# Mutations in a minibinder against a Staphylococcus saprophyticus DinB-like protein

A glutamine flanked by leucines and isoleucines marked the binding site on the target, a DinB-like domain-containing protein from Staphylococcus saprophyticus. The starting design, a 71-residue minibinder, laid two helices across this site. All structures and binding effects described here were computed, not measured.

Target sequence: MIKEQFKDSYKLLKKHLKDINESEATFQPDIANNNIKWQLGHLILLNDFLVFETINGDNALKQPVTKYFLWGTSPLNFDGNEPSFEELKLLLDEQFDRIFNNLEEQLKKIEVKQ

Starting binder sequence: EEEEEEEEEEEEEEEKLARLRALIAEFQQSISELEAMKASAEGKENKKDAYQSLIEAYEALKNLAEKVMNQ

Computed backbone of the complex, before any changes:
């Protein structure tokens, strides 16, 4: 069930990011164009796009993360004003609560349309 | 007038489907990049776990987007 997949993946993500510090999160492997910190911000942003804007039709992208984590950006765009990795982890917690409470209701609407 | 309204609704549905396809492509791109970063992190188990959990989070988003597209 998608709601259970979301819950399980979120719990696992929170667990595994707990012991990642800022230096580790901003380390960019030679083979990559970004890092853990950027990928977390990008996940948070695209999750908002999918759930609130695309599915709900709401204009929910009010987070300050769009400048730094949108499609086409990278850690090269960081200018010292971006959220810290710890702030991103807090944003992920807040986002999960909003989505989890909404997702069951929105999935019911999708299934009823069929 | 009714034909114009129906065309607008079809265009909005096409835009929603196009957005869903773009999001799925973005999720898959992030998964592929994270897989490469994970493969490059041999011997660094905490990083491998972090990369893997990000992969699984993007996979959950991709599955949701695909379900919405197929309704």
């Amino acid at each position: 069930m998608i709601k259970e997949q979301f819950k399980d993946s979120y719990k696992l993500l929170k667990k595994h990011l707990k012991d990642i510090n800022e230096s580790e999160a901003t380390f960019q492997p030679d083979i990559a164009n970004n890092n853990i910190k950027w990928q977390l911000g990008h996940l948070i942003l695209l999750n908002d796009f999918l759930v609130f804007e695309t599915i709900n039709g709401d204009n929910a992208l009010k987070q300050p993360v769009t400048k730094y984590f949108l499609w086409g950006t990278s850690p090269l765009n960081f200018d010292g004003n971006e959220p810290s990795f710890e702030e991103l982890k807090l944003l992920l917690d807040e986002q999960f609560d909003r989505i989890f409470n909404n997702l069951e209701e929105q999935l019911k609407k999708i299934e009823v349309k069929q | 007038e009714e034909e114009e309204e129906e065309e607008e609704e079809e265009e909005e549905e096409e835009e929603k489907l196009a957005r869903l396809r773009a999001l799925i492509a973005e999720f898959q791109q992030s998964i592929s990049e994270l897989e490469a970063m994970k493969a490059s992190a041999e011997g660094k188990e905490n990083k491998k776990d972090a990369y893997q959990s990000l992969i699984e989070a993007y996979e959950a988003l991709k599955n949701l987007a695909e379900k919405v597209m197929n309704q």

Binder Ser30, Glu33 and Tyr58 hydrogen-bonded to that glutamine, Gln39, while binder Leu23, Phe27, Leu61 and Leu64 gathered around target Leu50. Each variant was compared with the parent sequence, the best design up to that point. All mutations were in the binder.

(1) Leu23 to Ile with Leu61 to Gly was predicted to be tolerated, and the parent sequence was retained. Ile23, in the first helix, kept target Leu50 and added Phe49. In the second helix, Gly61 gave up nearly all the leucine's packing against target Phe6, Leu43, Asn47 and Leu50. The contacts did not explain why this cost so little.

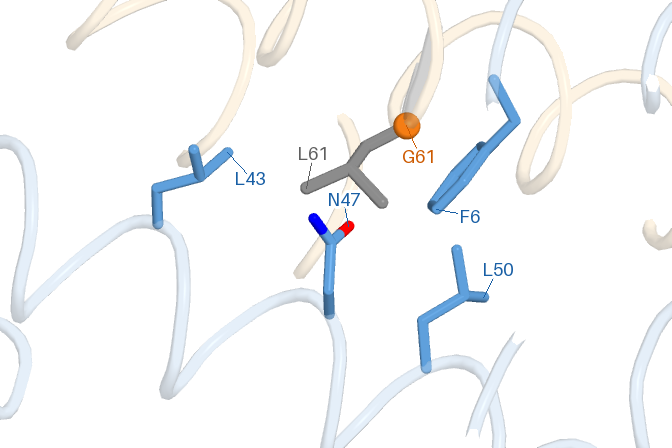
Leu61 to Gly beside target Phe6, Leu43, Asn47 and Leu50, with the old side chain gray, the new one orange and target residues blue. Each close-up shows one of several predicted models, with close polar atoms joined by dashes; some don't hold up in repeat predictions, and the text doesn't count them.

(2) Leu54 to Ile with Val68 to Leu left predicted binding about the same and was not adopted. Ile54 kept target Leu13 but lost Gln39, while Leu68 met target Ile55 and Ile110 as valine had. Both mutations preserved aliphatic character, which may have mattered more than the hydrogen bonds lost elsewhere.

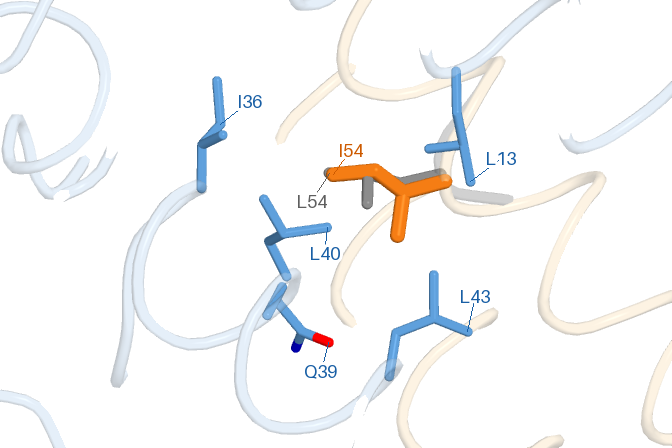
Leu54 to Ile near target Leu13, Ile36, Gln39, Leu40 and Leu43.

(3) Ala57 to Tyr with Gln71 to Asn came out level in the prediction and was set aside. Ala57 had touched only target Leu43. The tyrosine also reached Phe6, Ser9, Tyr10, Leu13 and Leu92 and hydrogen-bonded to Asn47. At the binder's C-terminus, the shorter Asn71 only grazed target Ile110. Position 57 apparently had room for a ring, although the pair brought no net gain.

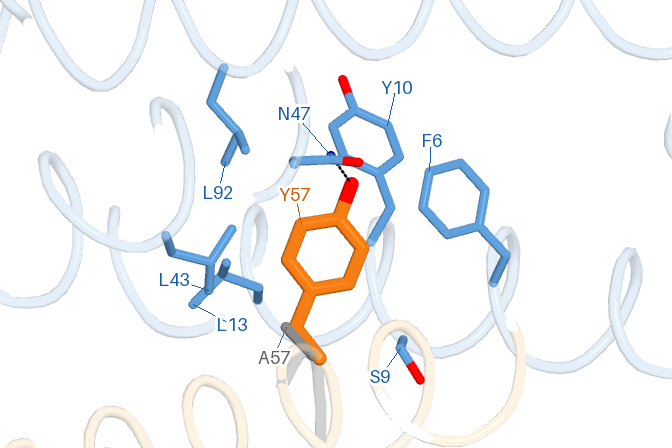
Ala57 to Tyr among target Phe6, Ser9, Tyr10, Leu13, Leu43, Asn47 and Leu92.

(4) Leu34 to Phe with Tyr58 to Ala was predicted to bind far more weakly and was discarded. Phe34 lay against target Gln39 as leucine had. Ala58, however, lost the tyrosine's hydrogen bonds to target Gln39 and the Leu43 backbone, along with most of its packing on His42 and Leu43. Removing this central ring was the likelier cause, though it was not tested alone.

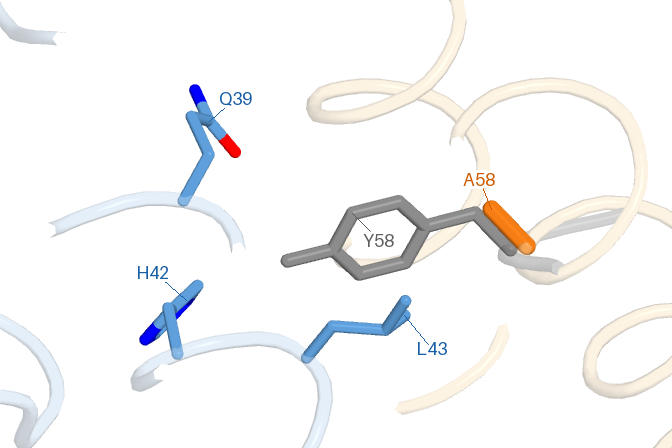
Tyr58 to Ala beside target Gln39, His42 and Leu43.

(5) Ser40 to Tyr with Asn46 to Tyr was neither favored nor disfavored by the calculation, so the parent sequence stood. Tyr40 rested on target loop residues Pro29 and Ile31, which serine had scarcely reached. Tyr46 lost the asparagine's contact with target Ile20 and its hydrogen bond to Glu24. Gain and loss may have offset each other.

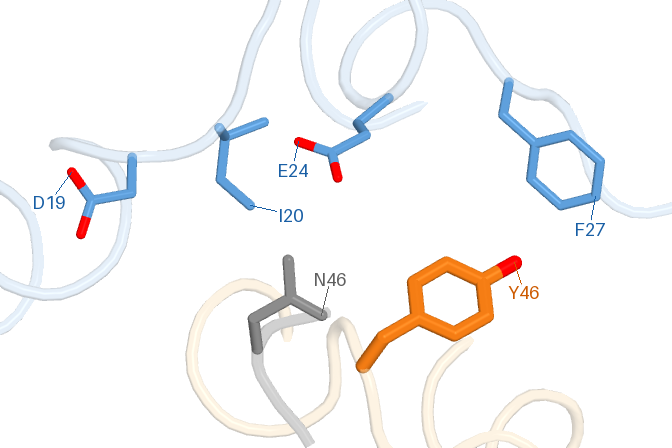
Asn46 to Tyr near target Asp19, Ile20, Glu24 and Phe27.

(6) Leu23 to Asn with Ser53 to Trp was predicted to impair binding and was dropped. Asn23 largely withdrew from target Leu50, leaving a polar amide beside a hydrophobic surface. Trp53 packed on the same target residues as serine, Leu12, Leu13 and His16, while binder Asp49 lost its backbone hydrogen bond to His16. Polarity at 23 or bulk at 53 could have been responsible.

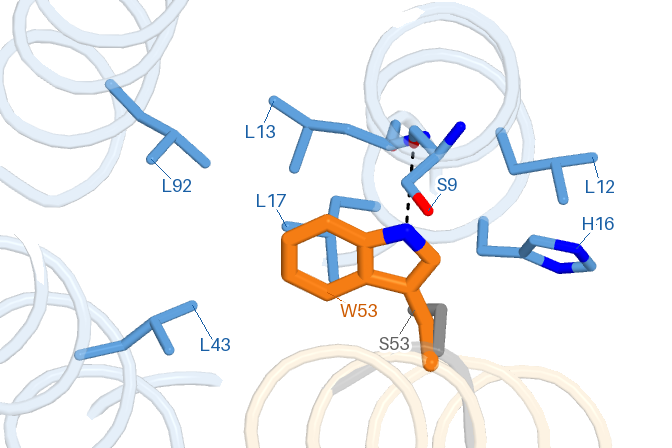
Ser53 to Trp with target residues including Leu12, Leu13 and His16.

(7) Ala60 to Arg with Gln71 to Arg made little difference to predicted binding and was not kept. Arg60 retained target Gln5 and exchanged Phe6 for Ser9, while Arg71 lay against target Lys113 in place of Ile110. Both positions seemed able to accommodate a long, charged side chain.

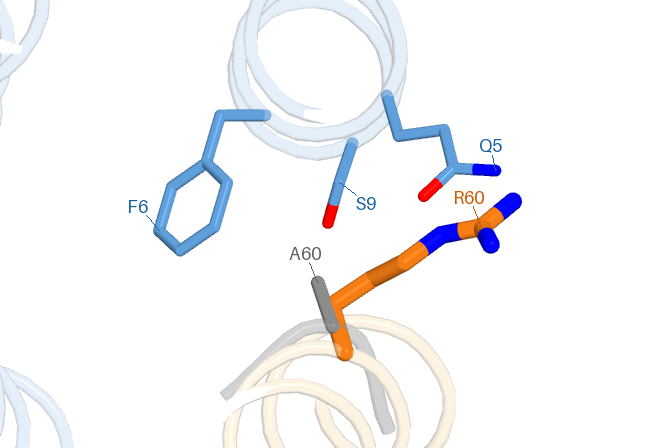
Ala60 to Arg beside target Gln5, Phe6 and Ser9.

(8) Ala36 to Leu with Val68 to Trp was predicted to be tolerated but did not replace the parent sequence. Position 36 remained at the fringe of target Ile31. Trp68 kept target Ile55 and Ile110 and added Gln106, suggesting that this patch accepted hydrophobic side chains of very different sizes.

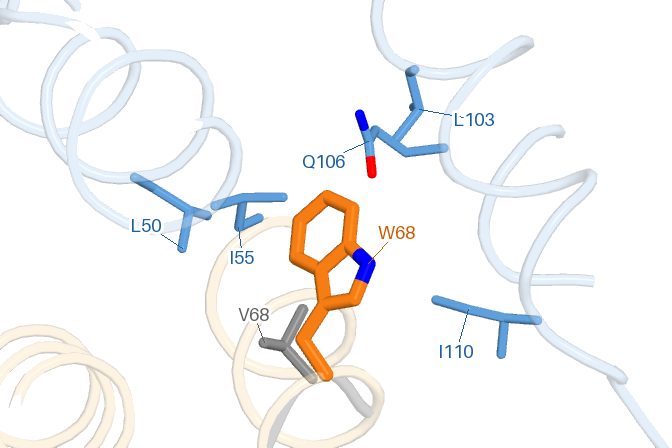
Val68 to Trp with target Leu50, Ile55, Leu103, Gln106 and Ile110.

(9) Leu20 to Ile with Ala65 to Leu came out behind in the prediction and was rejected. Each position kept its target partner, Thr54 and Leu50 respectively. However, binder Phe27 lost target Leu50, Ala60 lost Phe6, and Leu61 lost Leu43. The larger residue at 65 may have crowded its neighbors, although the branched Ile20 could also have contributed.

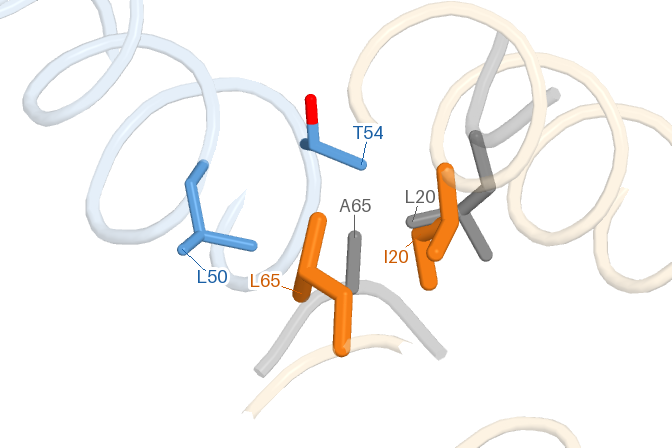
Leu20 to Ile and Ala65 to Leu beside target Leu50 and Thr54.

(10) Ala22 to Phe with Lys47 to Tyr was predicted to bind more tightly, and this variant became the parent sequence. Ala22 had made no lasting target contact, whereas Phe22 packed against target Trp71. Tyr47 kept the lysine's contact with target Glu24 and added Phe27. Each new ring thus met an aromatic loop residue, plausibly burying more nonpolar surface, but their separate contributions were unknown.

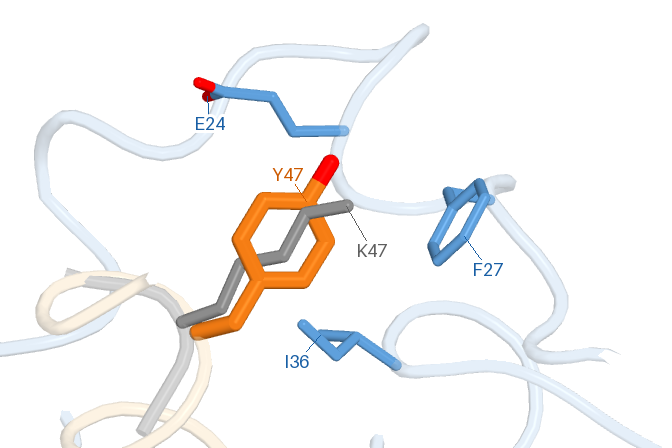
Lys47 to Tyr near target Glu24, Phe27 and Ile36.

(11) Arg19 to Lys with Leu61 to Met was favored by the calculation and was carried forward as the new parent sequence. Arg19, salt-bridged to target Glu53 in the starting design, had by then only marginal contact with Glu53 and Thr54. Lys19 packed on target Phe49 and Thr54. Met61 kept target Phe6, Asn47 and Leu50 but lost Leu43. Elsewhere, binder Leu23 reached target Thr54, and binder Glu13 formed a salt bridge with target Lys113. The flexible side chains may have allowed a better fit, though neither was isolated.

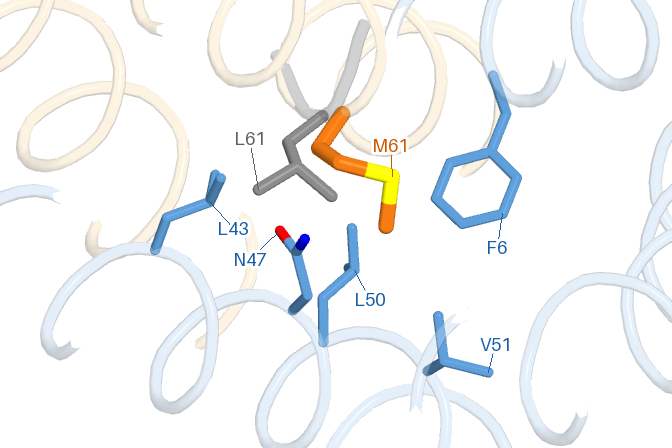
Leu61 to Met among target Phe6, Leu43, Asn47, Leu50 and Val51.

(12) Glu33 to Ile with Glu59 to Lys came out even in the prediction and was not adopted. Ile33 traded hydrogen bonds to target Asn34 and Gln39 for packing on Ala32, while position 59 stayed only loosely in touch with target Gln5. Those bonds, and the Glu13 salt bridge that also disappeared, seemed dispensable.

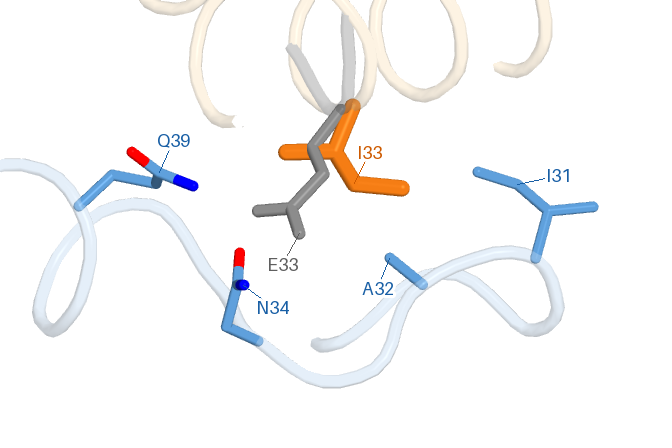
Glu33 to Ile beside target Ile31, Ala32, Asn34 and Gln39.

(13) Lys16 to Met with Gln71 to Asn had no clear predicted effect, and the parent sequence remained. Met16 settled on target Ile55, which lysine had only brushed. Asn71 drew back from target Ile110 and Lys113. As in variant 3, a shorter terminal residue carried no evident penalty.

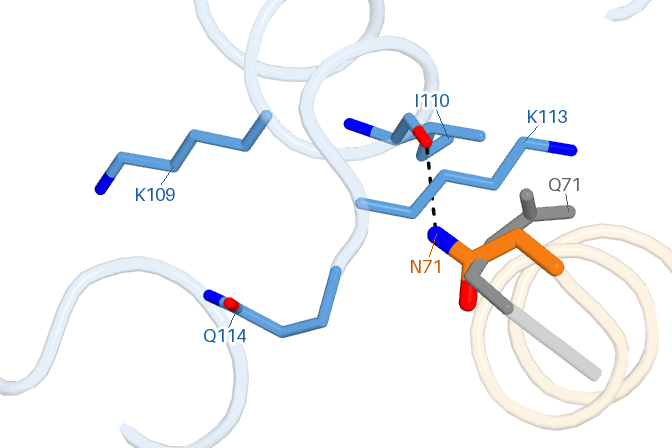
Gln71 to Asn near target Lys109, Ile110, Lys113 and Gln114.

(14) Phe22 to Tyr with Glu56 to Gln was predicted to be damaging and was discarded. Tyr22 still packed on target Trp71, and position 56 remained marginal to target Ser9 and Leu12. Binder Leu23 lost target Thr54. The added hydroxyl or the removed charge may have mattered, but the contacts offered little explanation.

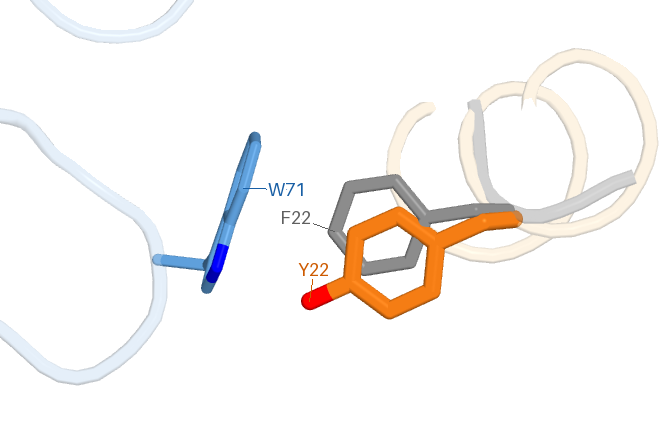
Phe22 to Tyr against target Trp71.

(15) Lys19 to Tyr with Gln71 to Thr was disfavored by the calculation and was not kept. Tyr19 only skimmed target Phe49 and Thr54, where lysine had packed, and Thr71 loosened from target Ile110 and Lys113. Binder Leu23 lost target Leu46 and Thr54, and binder Glu26 lost its hydrogen bond to target His42. Since other mutations at 71 had been tolerated, the rigid ring at 19 was the likelier cause.

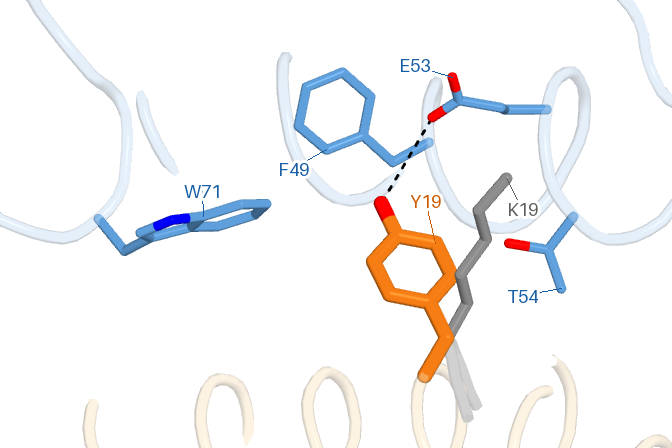
Lys19 to Tyr near target Phe49, Glu53, Thr54 and Trp71.

(16) Ala60 to Thr with Lys67 to Leu was predicted to bind about as tightly as the parent sequence, which was retained. Thr60 kept target Gln5 and added Phe6, while binder Asn63 lost its hydrogen bond to Gln5. Leu67, like the lysine, hardly engaged target Ile2, so its hydrophobicity probably went unused.

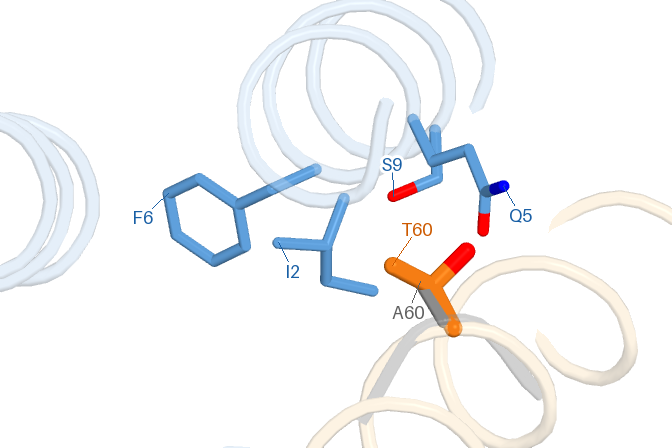
Ala60 to Thr beside target Ile2, Gln5, Phe6 and Ser9.

(17) Ser53 to Ala with Tyr58 to Phe was predicted to be tolerated and was not carried forward. Ala53 preserved packing on target Leu12, Leu13 and His16. Phe58 stayed on target Leu43 but lost His42 and the tyrosine's hydrogen bonds. Set against variant 4, this suggested that the ring at 58 mattered more than its hydroxyl.

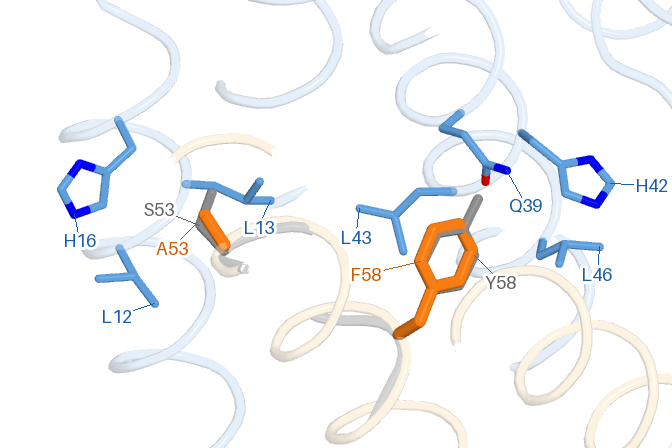
Tyr58 to Phe and Ser53 to Ala with target Leu12, Leu13, His16, Gln39, His42, Leu43 and Leu46.

Variant 11 was the best design overall, carrying Arg19 to Lys, Ala22 to Phe, Lys47 to Tyr and Leu61 to Met. It was predicted to bind far more tightly than the starting design, with a confidently modelled interface.

Final binder sequence: EEEEEEEEEEEEEEEKLAKLRFLIAEFQQSISELEAMKASAEGKENYKDAYQSLIEAYEAMKNLAEKVMNQ

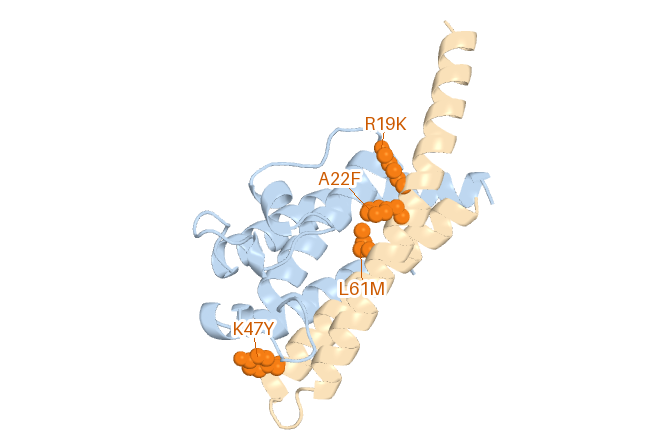
The final complex, with the target pale blue, the binder pale orange and side chains that differ from the start shown as orange spheres.

The predictions favored a binder that covered the target's hydrophobic helical surface and reached the aromatic residues in its loops. In the center, they favored a ring at binder position 58, Tyr or Phe, over target Leu43, and an aliphatic residue at 23 against Leu50. At the edges, they favored Phe22 against target Trp71 together with Tyr47 against target Phe27. The flexible pair of Lys19, on target Phe49 and Thr54, and Met61, on target Phe6 and Leu50, was also preferred. Binder positions 57, 60, 68 and 71 were more permissive, and several hydrogen bonds appeared expendable.

The calculation argued most strongly against the variant that removed the ring at 58. It also disfavored variants with a polar residue at 23 and a bulky one at 53, with Ile20 and Leu65, or with tyrosine at 19 or 22. Because mutations were always paired, these preferences remained inferences for any single position.